# Design review: a minibinder for a DUF6382 domain-containing protein

## The starting interface

The starting design was a 64-residue minibinder against a DUF6382 domain-containing protein from Eubacteriales, possibly represented here by a single domain. All structures and binding outcomes below were predicted by computation, and none was measured.

Target sequence: MTANIEIIYENHKLENYIMDMLTLKTCKLFLPAAFIKTEENVIASYQTEGCCKLSSLKEIDTEDILSIVLSLLLGIDDAQRHYIFPNEYEINRDRILVQKGLHQAKLVFIPEKQDISMADKIAFLLEELKETAHEEGKEYLDDAIAFIRKDTFGSKAVIHHLEKLRKEVYLCGVK

Starting design: GRYVMKVLASDVELRDIEPFTPHSVVAKAPLTVGGKLAEYEALFQDNDDGTYTVYIREEDIEKQ

Predicted structure:
Amino acid sequence: MTANIEIIYENHKLENYIMDMLTLKTCKLFLPAAFIKTEENVIASYQTEGCCKLSSLKEIDTEDILSIVLSLLLGIDDAQRHYIFPNEYEINRDRILVQKGLHQAKLVFIPEKQDISMADKIAFLLEELKETAHEEGKEYLDDAIAFIRKDTFGSKAVIHHLEKLRKEVYLCGVK
Amino acid sequence: GRYVMKVLASDVELRDIEPFTPHSVVAKAPLTVGGKLAEYEALFQDNDDGTYTVYIREEDIEKQ
């Protein structure tokens, strides 16, 4: 059972429309949040019901790792349609929660302070998740990382390639 | 990415207004970005002080 995640932000750190979307659950990528505005701060409570922290999992099957990253990529595309762009928020293992069956990932919305491309964020995430992967799956994750770092194909091509890798992992019985 | 600007609500005429959040809309408006006046689709966040904070997708600016 994962307790709700509470973060205290300075006033004006979060855009008003983003706080509204997190409250109204408009954007499926992100954990819903409740906000309490005080005189000095905004207290965010990110709701973790039905999820566990990705960082708490050990030895994740390669098929599940690829499913988690695919879920995030699809959610990132959806968030852009809601004026929330991947350079605006953190993407890393510590900010990800997973629902039952490891098929749906949610992200804690934390404003990004560094100038890092989406491709670099996803590649680094895969590096982090590779540390928890079974040995036989690591070559598939290396393939995914190399493909993403080419950064010349766009998100649709990356999604297609990862779907192909996941199918291969499944058909070959790779853990 | 997004481009962000602040405008007086009285200086902009919004068209094709669609509600987005309780205090924001997506709409089209003539806006000057990088010295170039064009019509942009943008998110208009009401600041409750006679101004909007305006968010434009960078890809839409590049098309102009």

The binder laid its strands and neighboring loops across two stretches of the target, E15 to L24 and Q80 to E88. From strand 2, binder F20 packed against target M21, H82 and Y83, and binder T21 against target Y17 and D20. Binder P22 met target D20 and L24. On strand 4, binder L43 lay against target Y17 and Y83, while binder Q45 hydrogen-bonded to the backbone of that same Y17.

Binder Y55, on strand 5, touched target Y17 and hydrogen-bonded to E15. Binder R2 formed salt bridges with target E15 and E88, and binder R57 lay along target Y83 and F85, with hydrogen bonds to Y83 and the R81 backbone.

Each round was compared with the template, meaning the best design up to that point.

## The binder's strands and N-terminal loop

Round 1 introduced S24N and E41D, and predicted affinity was much lower. Binder S24, on strand 3, had only grazed target Y17, and E41, on strand 4, had only grazed target Y83. The mutant had no reliable pose, so contacts could not explain the loss. Asparagine and aspartate both tend to suit strands poorly, which may have disturbed the sheet. The starting design remained the template.

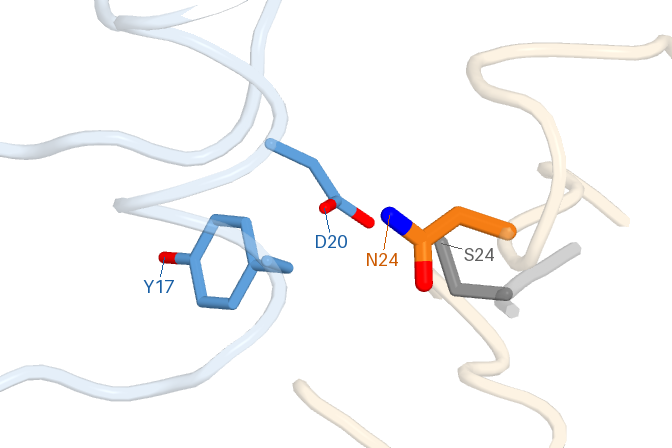
S24N is shown near target Y17 and D20, with the old side chain in gray, the new one in orange and target residues in blue. Dashes in these pictures mark polar contacts in a single prediction; the discussion ignores those that don't recur across predictions.

In round 2, F20L and P22S produced a design predicted to bind more weakly. Leucine at binder position 20 kept target M21 but no longer reached H82 or Y83. Serine at 22 only brushed target D20 and gave up the proline's packing on L24. Binder T21 gained a hydrogen bond to target D20 but left Y17. The smaller side chains probably covered too little of this surface, and the pair was dropped.

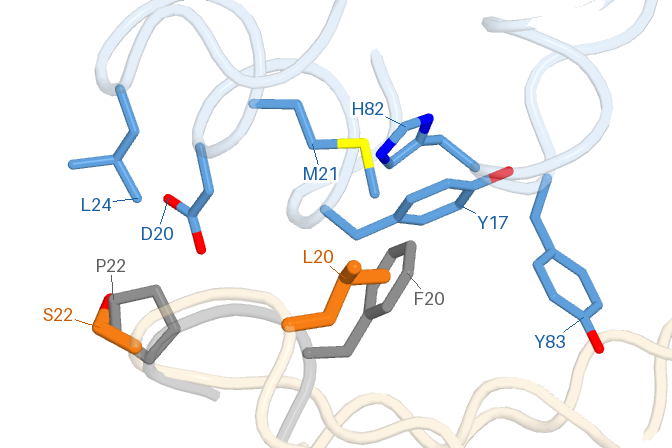
F20L and P22S are shown with target Y17, D20, M21, L24, H82 and Y83.

With R2E and S24T in round 3, computed binding went down. Glutamate in the binder's N-terminal loop lost the arginine's salt bridges to target E15 and E88 and its hydrogen bond to Y17, and binder Y55 also came away from target E15. Threonine at 24 did pack on target Y17, and binder H23 gained a hydrogen bond to target D20. Placing an acid near the target's glutamates was the likelier cost, though the mutations were not separated. Neither was kept.

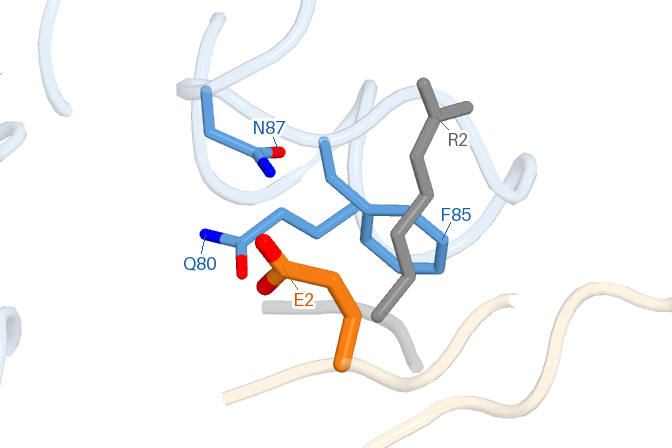
R2E is shown with target Q80, F85 and N87, with the old binder laid onto the new pose.

## Around target E15, F85 and E88

Round 4 made the single mutation Y55R, and the design was predicted to bind far more tightly. The tyrosine on binder strand 5 had reached only target E15 and Y17. Arginine formed salt bridges with target E15 and E88, packed on Y17, Y83 and F85, and hydrogen-bonded to the Y83 backbone. Its long chain and flat, charged tip apparently suited a site where aromatic rings and acids lie together. Binder R2 gave up its salt bridge to target E15, while binder V4 settled on target F85. This design became the template.

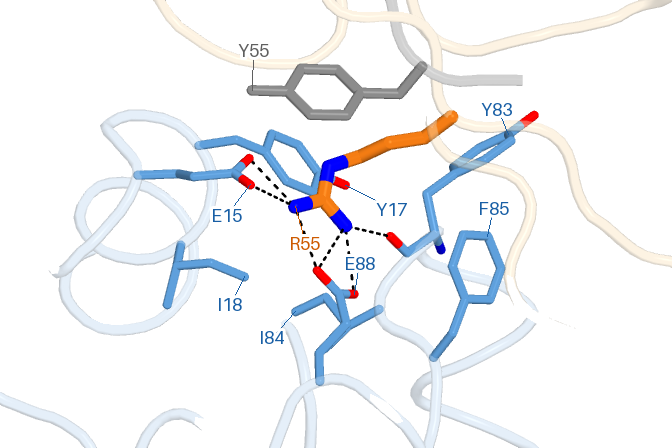
Y55R is shown with target E15, Y17, I18, Y83, I84, F85 and E88.

G1M, in round 5, left predicted affinity about the same. Neither glycine nor methionine at the binder's N-terminus made a steady contact with the target, so the added side chain seemed to have little to act on. It was not retained.

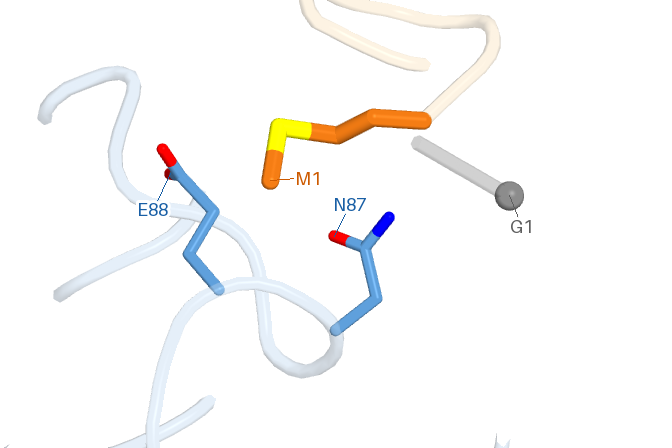
G1M is shown near target N87 and E88, with the old binder laid onto the new pose.

## Around target Y83

Round 6 combined Y3L, I56L and R57Y, and computed binding fell sharply. Binder positions 3 and 56 only skimmed target F85, before and after. The clear change was in the loop at binder position 57, where arginine had packed on target R81, Y83 and F85 and hydrogen-bonded to the R81 backbone. Tyrosine exchanged all of this for packing on target Q80, and binder R55 lost its salt bridge to target E15. Position 57 was therefore the main suspect, and the template stood.

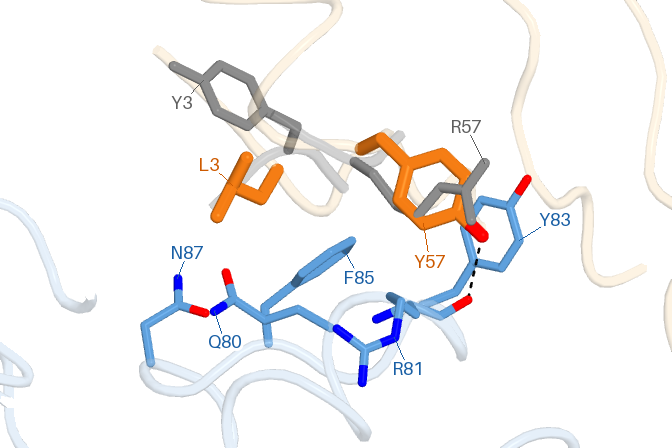
R57Y and Y3L are shown with target Q80, R81, Y83, F85 and N87.

Predicted affinity was much lower with L43F and D60N in round 7. Phenylalanine on binder strand 4 packed on target Y17 and Y83 just as leucine had, and binder position 60 stayed at the fringe of target Y83. Elsewhere, binder R57 lost its hydrogen bond to the target R81 backbone and binder T21 left target L24. The larger ring may have shifted the way the surfaces met, although D60N could have contributed. Both were discarded.

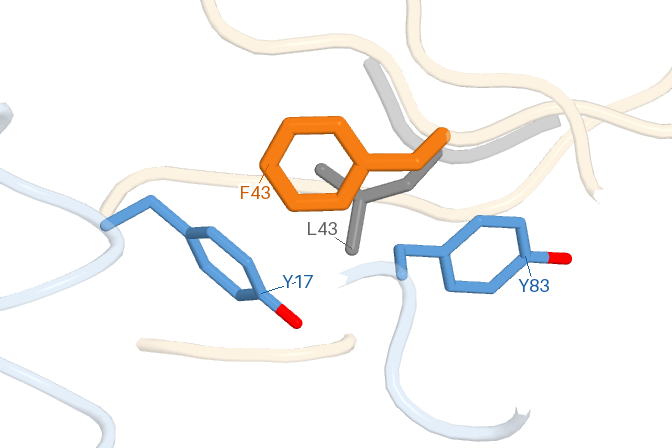
L43F is shown with target Y17 and Y83.

Round 8 brought together A42F, L43K and R57H, and the result was predicted to bind far more weakly. No dependable pose emerged, so the new contacts were unknown. The mutations put a charge where binder L43 had met the target's tyrosines, shortened the side chain at 57 and added bulk at 42, previously at the edge of target Y83. Any of these could have mattered, and none was carried forward.

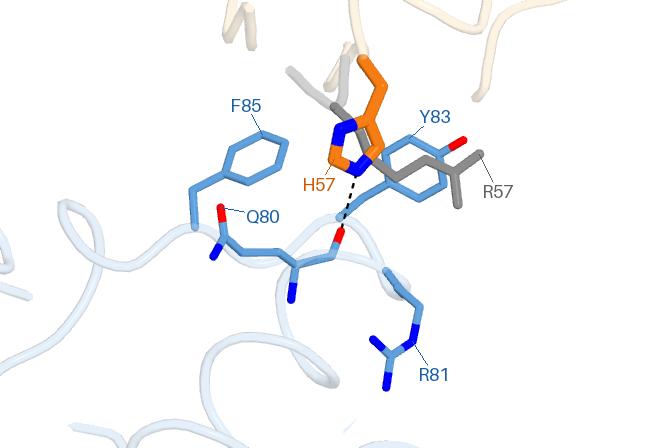
R57H is shown with target Q80, R81, Y83 and F85.

In round 9, P22L, R55K and D60E sent computed binding down steeply. Lysine at binder position 55 preserved the salt bridges to target E15 and E88 and the packing on Y83 and F85, but lost Y17 and the hydrogen bond to the Y83 backbone. Leucine at 22 loosened the contact with target D20, and glutamate at 60 had no steady partner. The result hinted that charge alone could not replace arginine, though the other mutations confounded the comparison. The template was unchanged.

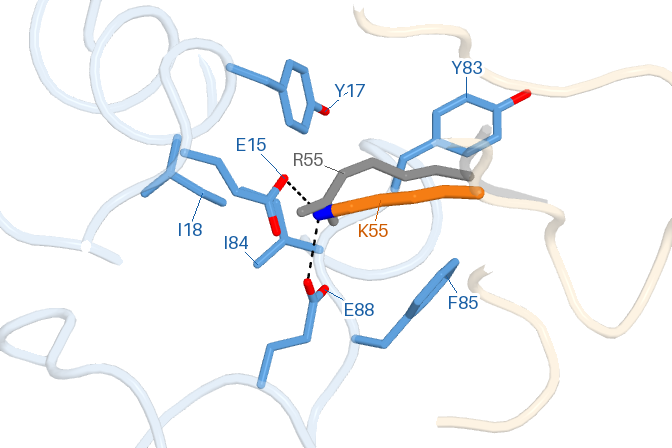
R55K is shown with target E15, Y17, I18, Y83, I84, F85 and E88.

Round 10 tested R57W alone, and predicted affinity was far lower. Tryptophan packed on target Q80, Y83 and F85 but lost both the packing on R81 and the hydrogen bond to its backbone. Binder F20 also came away from target M21 and Y83, and a restored salt bridge from binder R2 to target E15 did not compensate. As with tyrosine and histidine, a ring seemed a poor substitute for arginine's flexible reach to the backbone. R57 stayed.

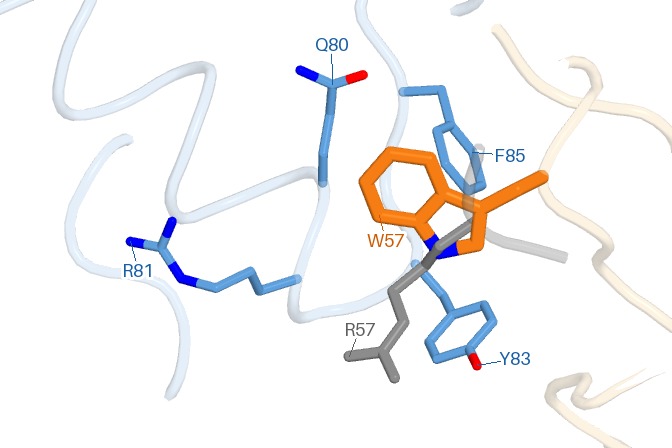
R57W is shown with target Q80, R81, Y83 and F85.

The L43A design of round 11 was predicted to bind more weakly. Alanine still touched target Y83 but no longer reached Y17, and binder T21 lost that tyrosine too. Binder F20 left target M21. Trimming the leucine probably left the space between the target's tyrosines underfilled, and the mutation was set aside.

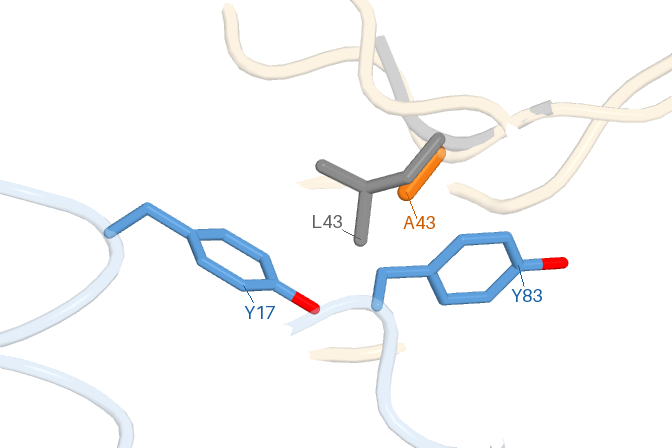
L43A is shown with target Y17 and Y83.

## The edges of the site and target Y17

Round 12 introduced V4R, and computed binding held about level. On binder strand 1, the valine's packing on target F85 gave way to a salt bridge with target E15. Binder R55 already paired with that glutamate, so the new interaction may only have offset the lost packing. The template kept valine.

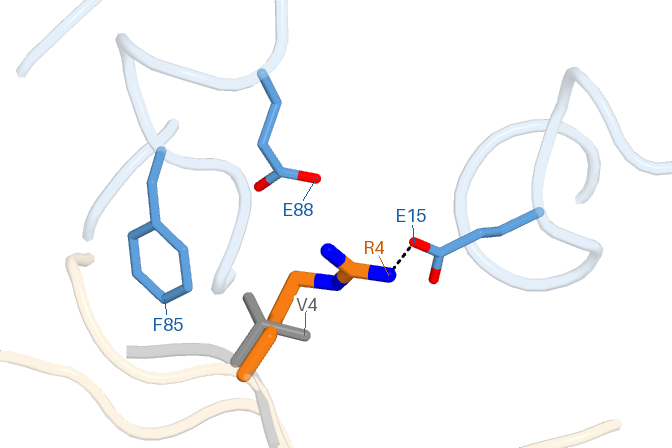
V4R is shown with target E15, F85 and E88.

Round 13 paired R2K with H23N, and predicted affinity was higher. In the template, binder R2 rested on target N87, whereas lysine had no steady contact. Asparagine in the loop at binder position 23 kept the histidine's hydrogen bond to target D20 without its packing, and binder T21 also stopped packing on that aspartate. The contacts did not explain the gain or show which mutation supplied it. Both entered the template.

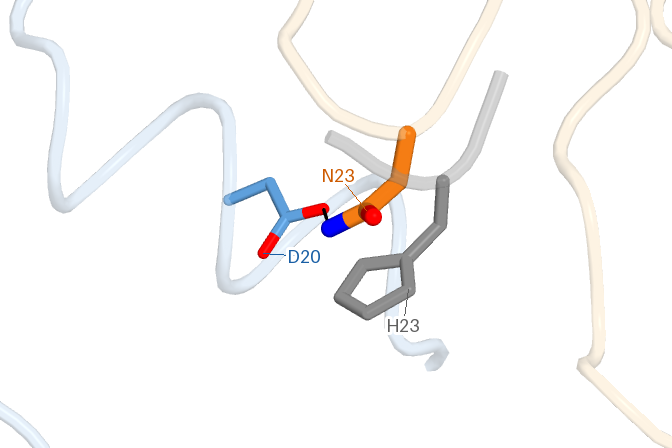
H23N is shown with target D20.

With L43Y in round 14, the design was predicted to bind much more weakly. Tyrosine still packed on target Y17 and Y83, but binder T21 lost target L24 and binder N23 lost its hydrogen bond to target D20. This echoed the round containing L43F, now without a second mutation. Together with the alanine and lysine variants, it suggested that the position needed a nonpolar side chain of about leucine's size and shape. L43 was retained.

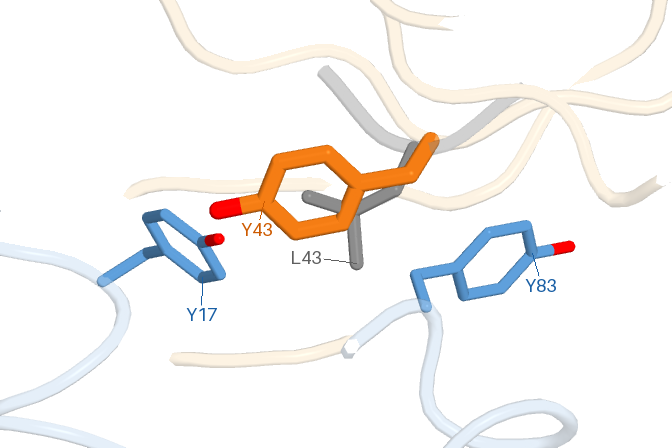
L43Y is shown with target Y17 and Y83.

G1M and S10K, in round 15, made no appreciable difference to predicted affinity. This time the binder's methionine packed on target N87, while loop position 10 had no steady target contact as either serine or lysine. Such peripheral packing appeared to be worth little, and neither mutation was adopted.

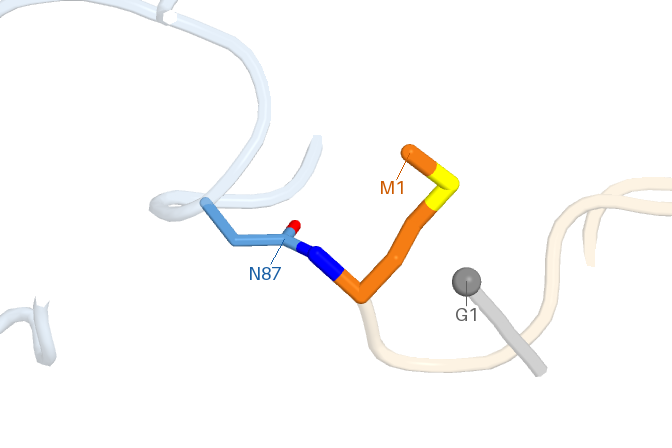
G1M is shown with target N87.

Round 16 combined L8K, Q45Y and D46A, and computed binding went up. Binder positions 8 and 46 made no steady target contact before or after. On strand 4, binder Q45 had packed on target Y17 and hydrogen-bonded to D20. Tyrosine gave up that bond and packed on both N16 and Y17. Its broader surface was a plausible source of the gain, although the other mutations made the binder less negative, which could also help at an acidic site. All were carried into the template.

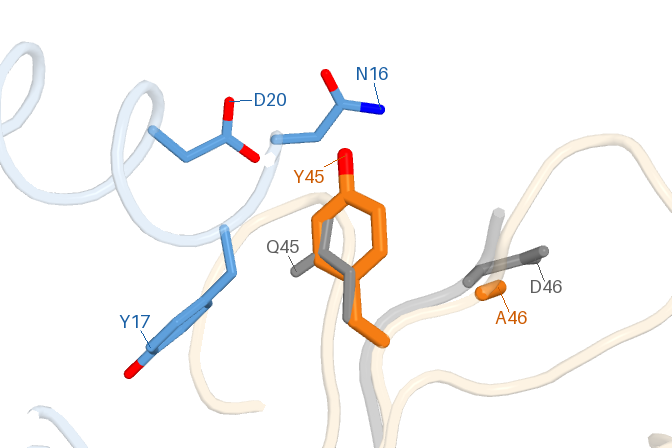
Q45Y and D46A are shown with target N16, Y17 and D20.

## The target's aromatic patch

Round 17 restored the starting residue with R55Y, and predicted affinity dropped sharply. Tyrosine again reached only target E15 and Y17, losing the salt bridges, the packing on Y83 and F85 and the backbone hydrogen bond. Binder K2 picked up a salt bridge to target E88, but this did not make up the difference. The reversal mirrored round 4 and showed that the preference for arginine had survived the intervening mutations. R55 remained.

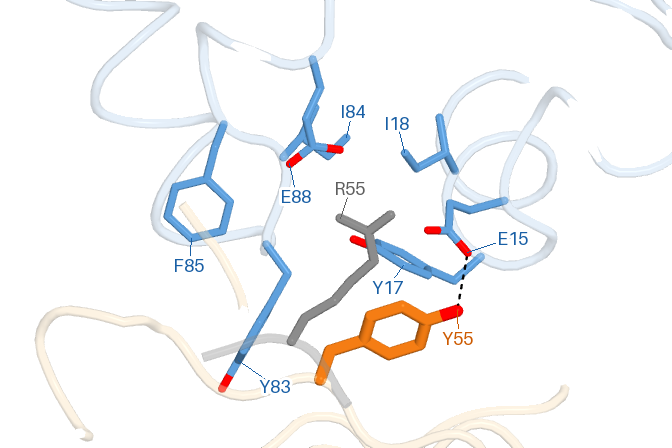
R55Y is shown with target E15, Y17, I18, Y83, I84, F85 and E88.

In round 18, F20W, V26W and I56K gave a design predicted to bind far more weakly. Tryptophan at binder position 20 added a hydrogen bond to target Y17 but lost H82, and tryptophan at 26 added one to target Y83. Lysine at 56 made only glancing contact. Meanwhile, binder R55 lost its packing on target F85, and binder R57 its packing on target R81. The bulky rings may have crowded the patch and displaced the arginines, though no mutation was isolated. None was kept.

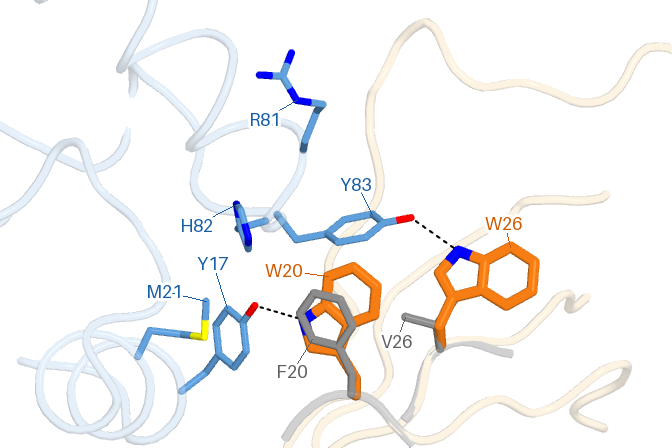
F20W and V26W are shown with target Y17, M21, R81, H82 and Y83.

## The whole interface

The best design was the template from round 16, carrying R2K, L8K, H23N, Q45Y, D46A and Y55R. It had a confidently modelled interface and was predicted to bind far more tightly than the starting design.

Final design: GKYVMKVKASDVELRDIEPFTPNSVVAKAPLTVGGKLAEYEALFYANDDGTYTVRIREEDIEKQ

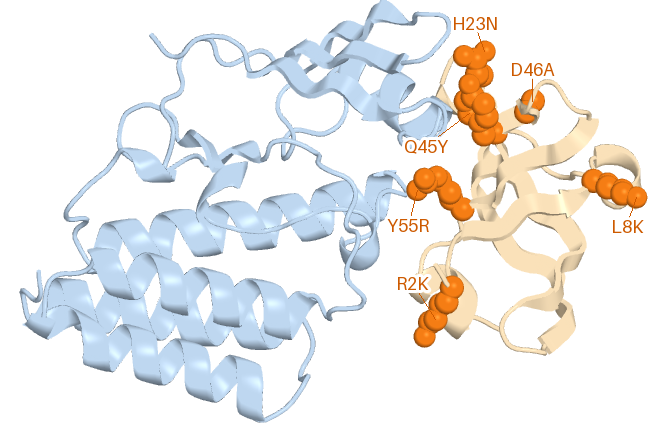
The final complex is shown with the target in pale blue, the binder in pale orange and side chains that differ from the start as orange spheres.

The predictions favored a binder that covered target Y17, Y83 and F85 while pairing with the adjacent E15 and E88. Single mutations gave the firmest support to three binder positions. Position 55 called for arginine, which joined the acids, the rings and the Y83 backbone. Position 57 also called for arginine, to reach the target R81 backbone, and position 43 for a medium aliphatic side chain against the target's tyrosines.

With less certainty, since the evidence came from combined mutations, the predictions favored phenylalanine at binder position 20, tyrosine at 45 against target N16 and Y17, and a small polar residue at 23 to hydrogen-bond with target D20. Binder V4, T21 and V26 completed the packing, while positions 1 and 10 appeared tolerant.

They disfavored rings at binder positions 43, 55 and 57 and alanine at 43, and more tentatively an acid at 2, lysine at 55 and tryptophans at 20 and 26. Across the rounds, computed binding seemed to depend more on preserving the fit around the target's aromatic patch than on adding contacts at its edge.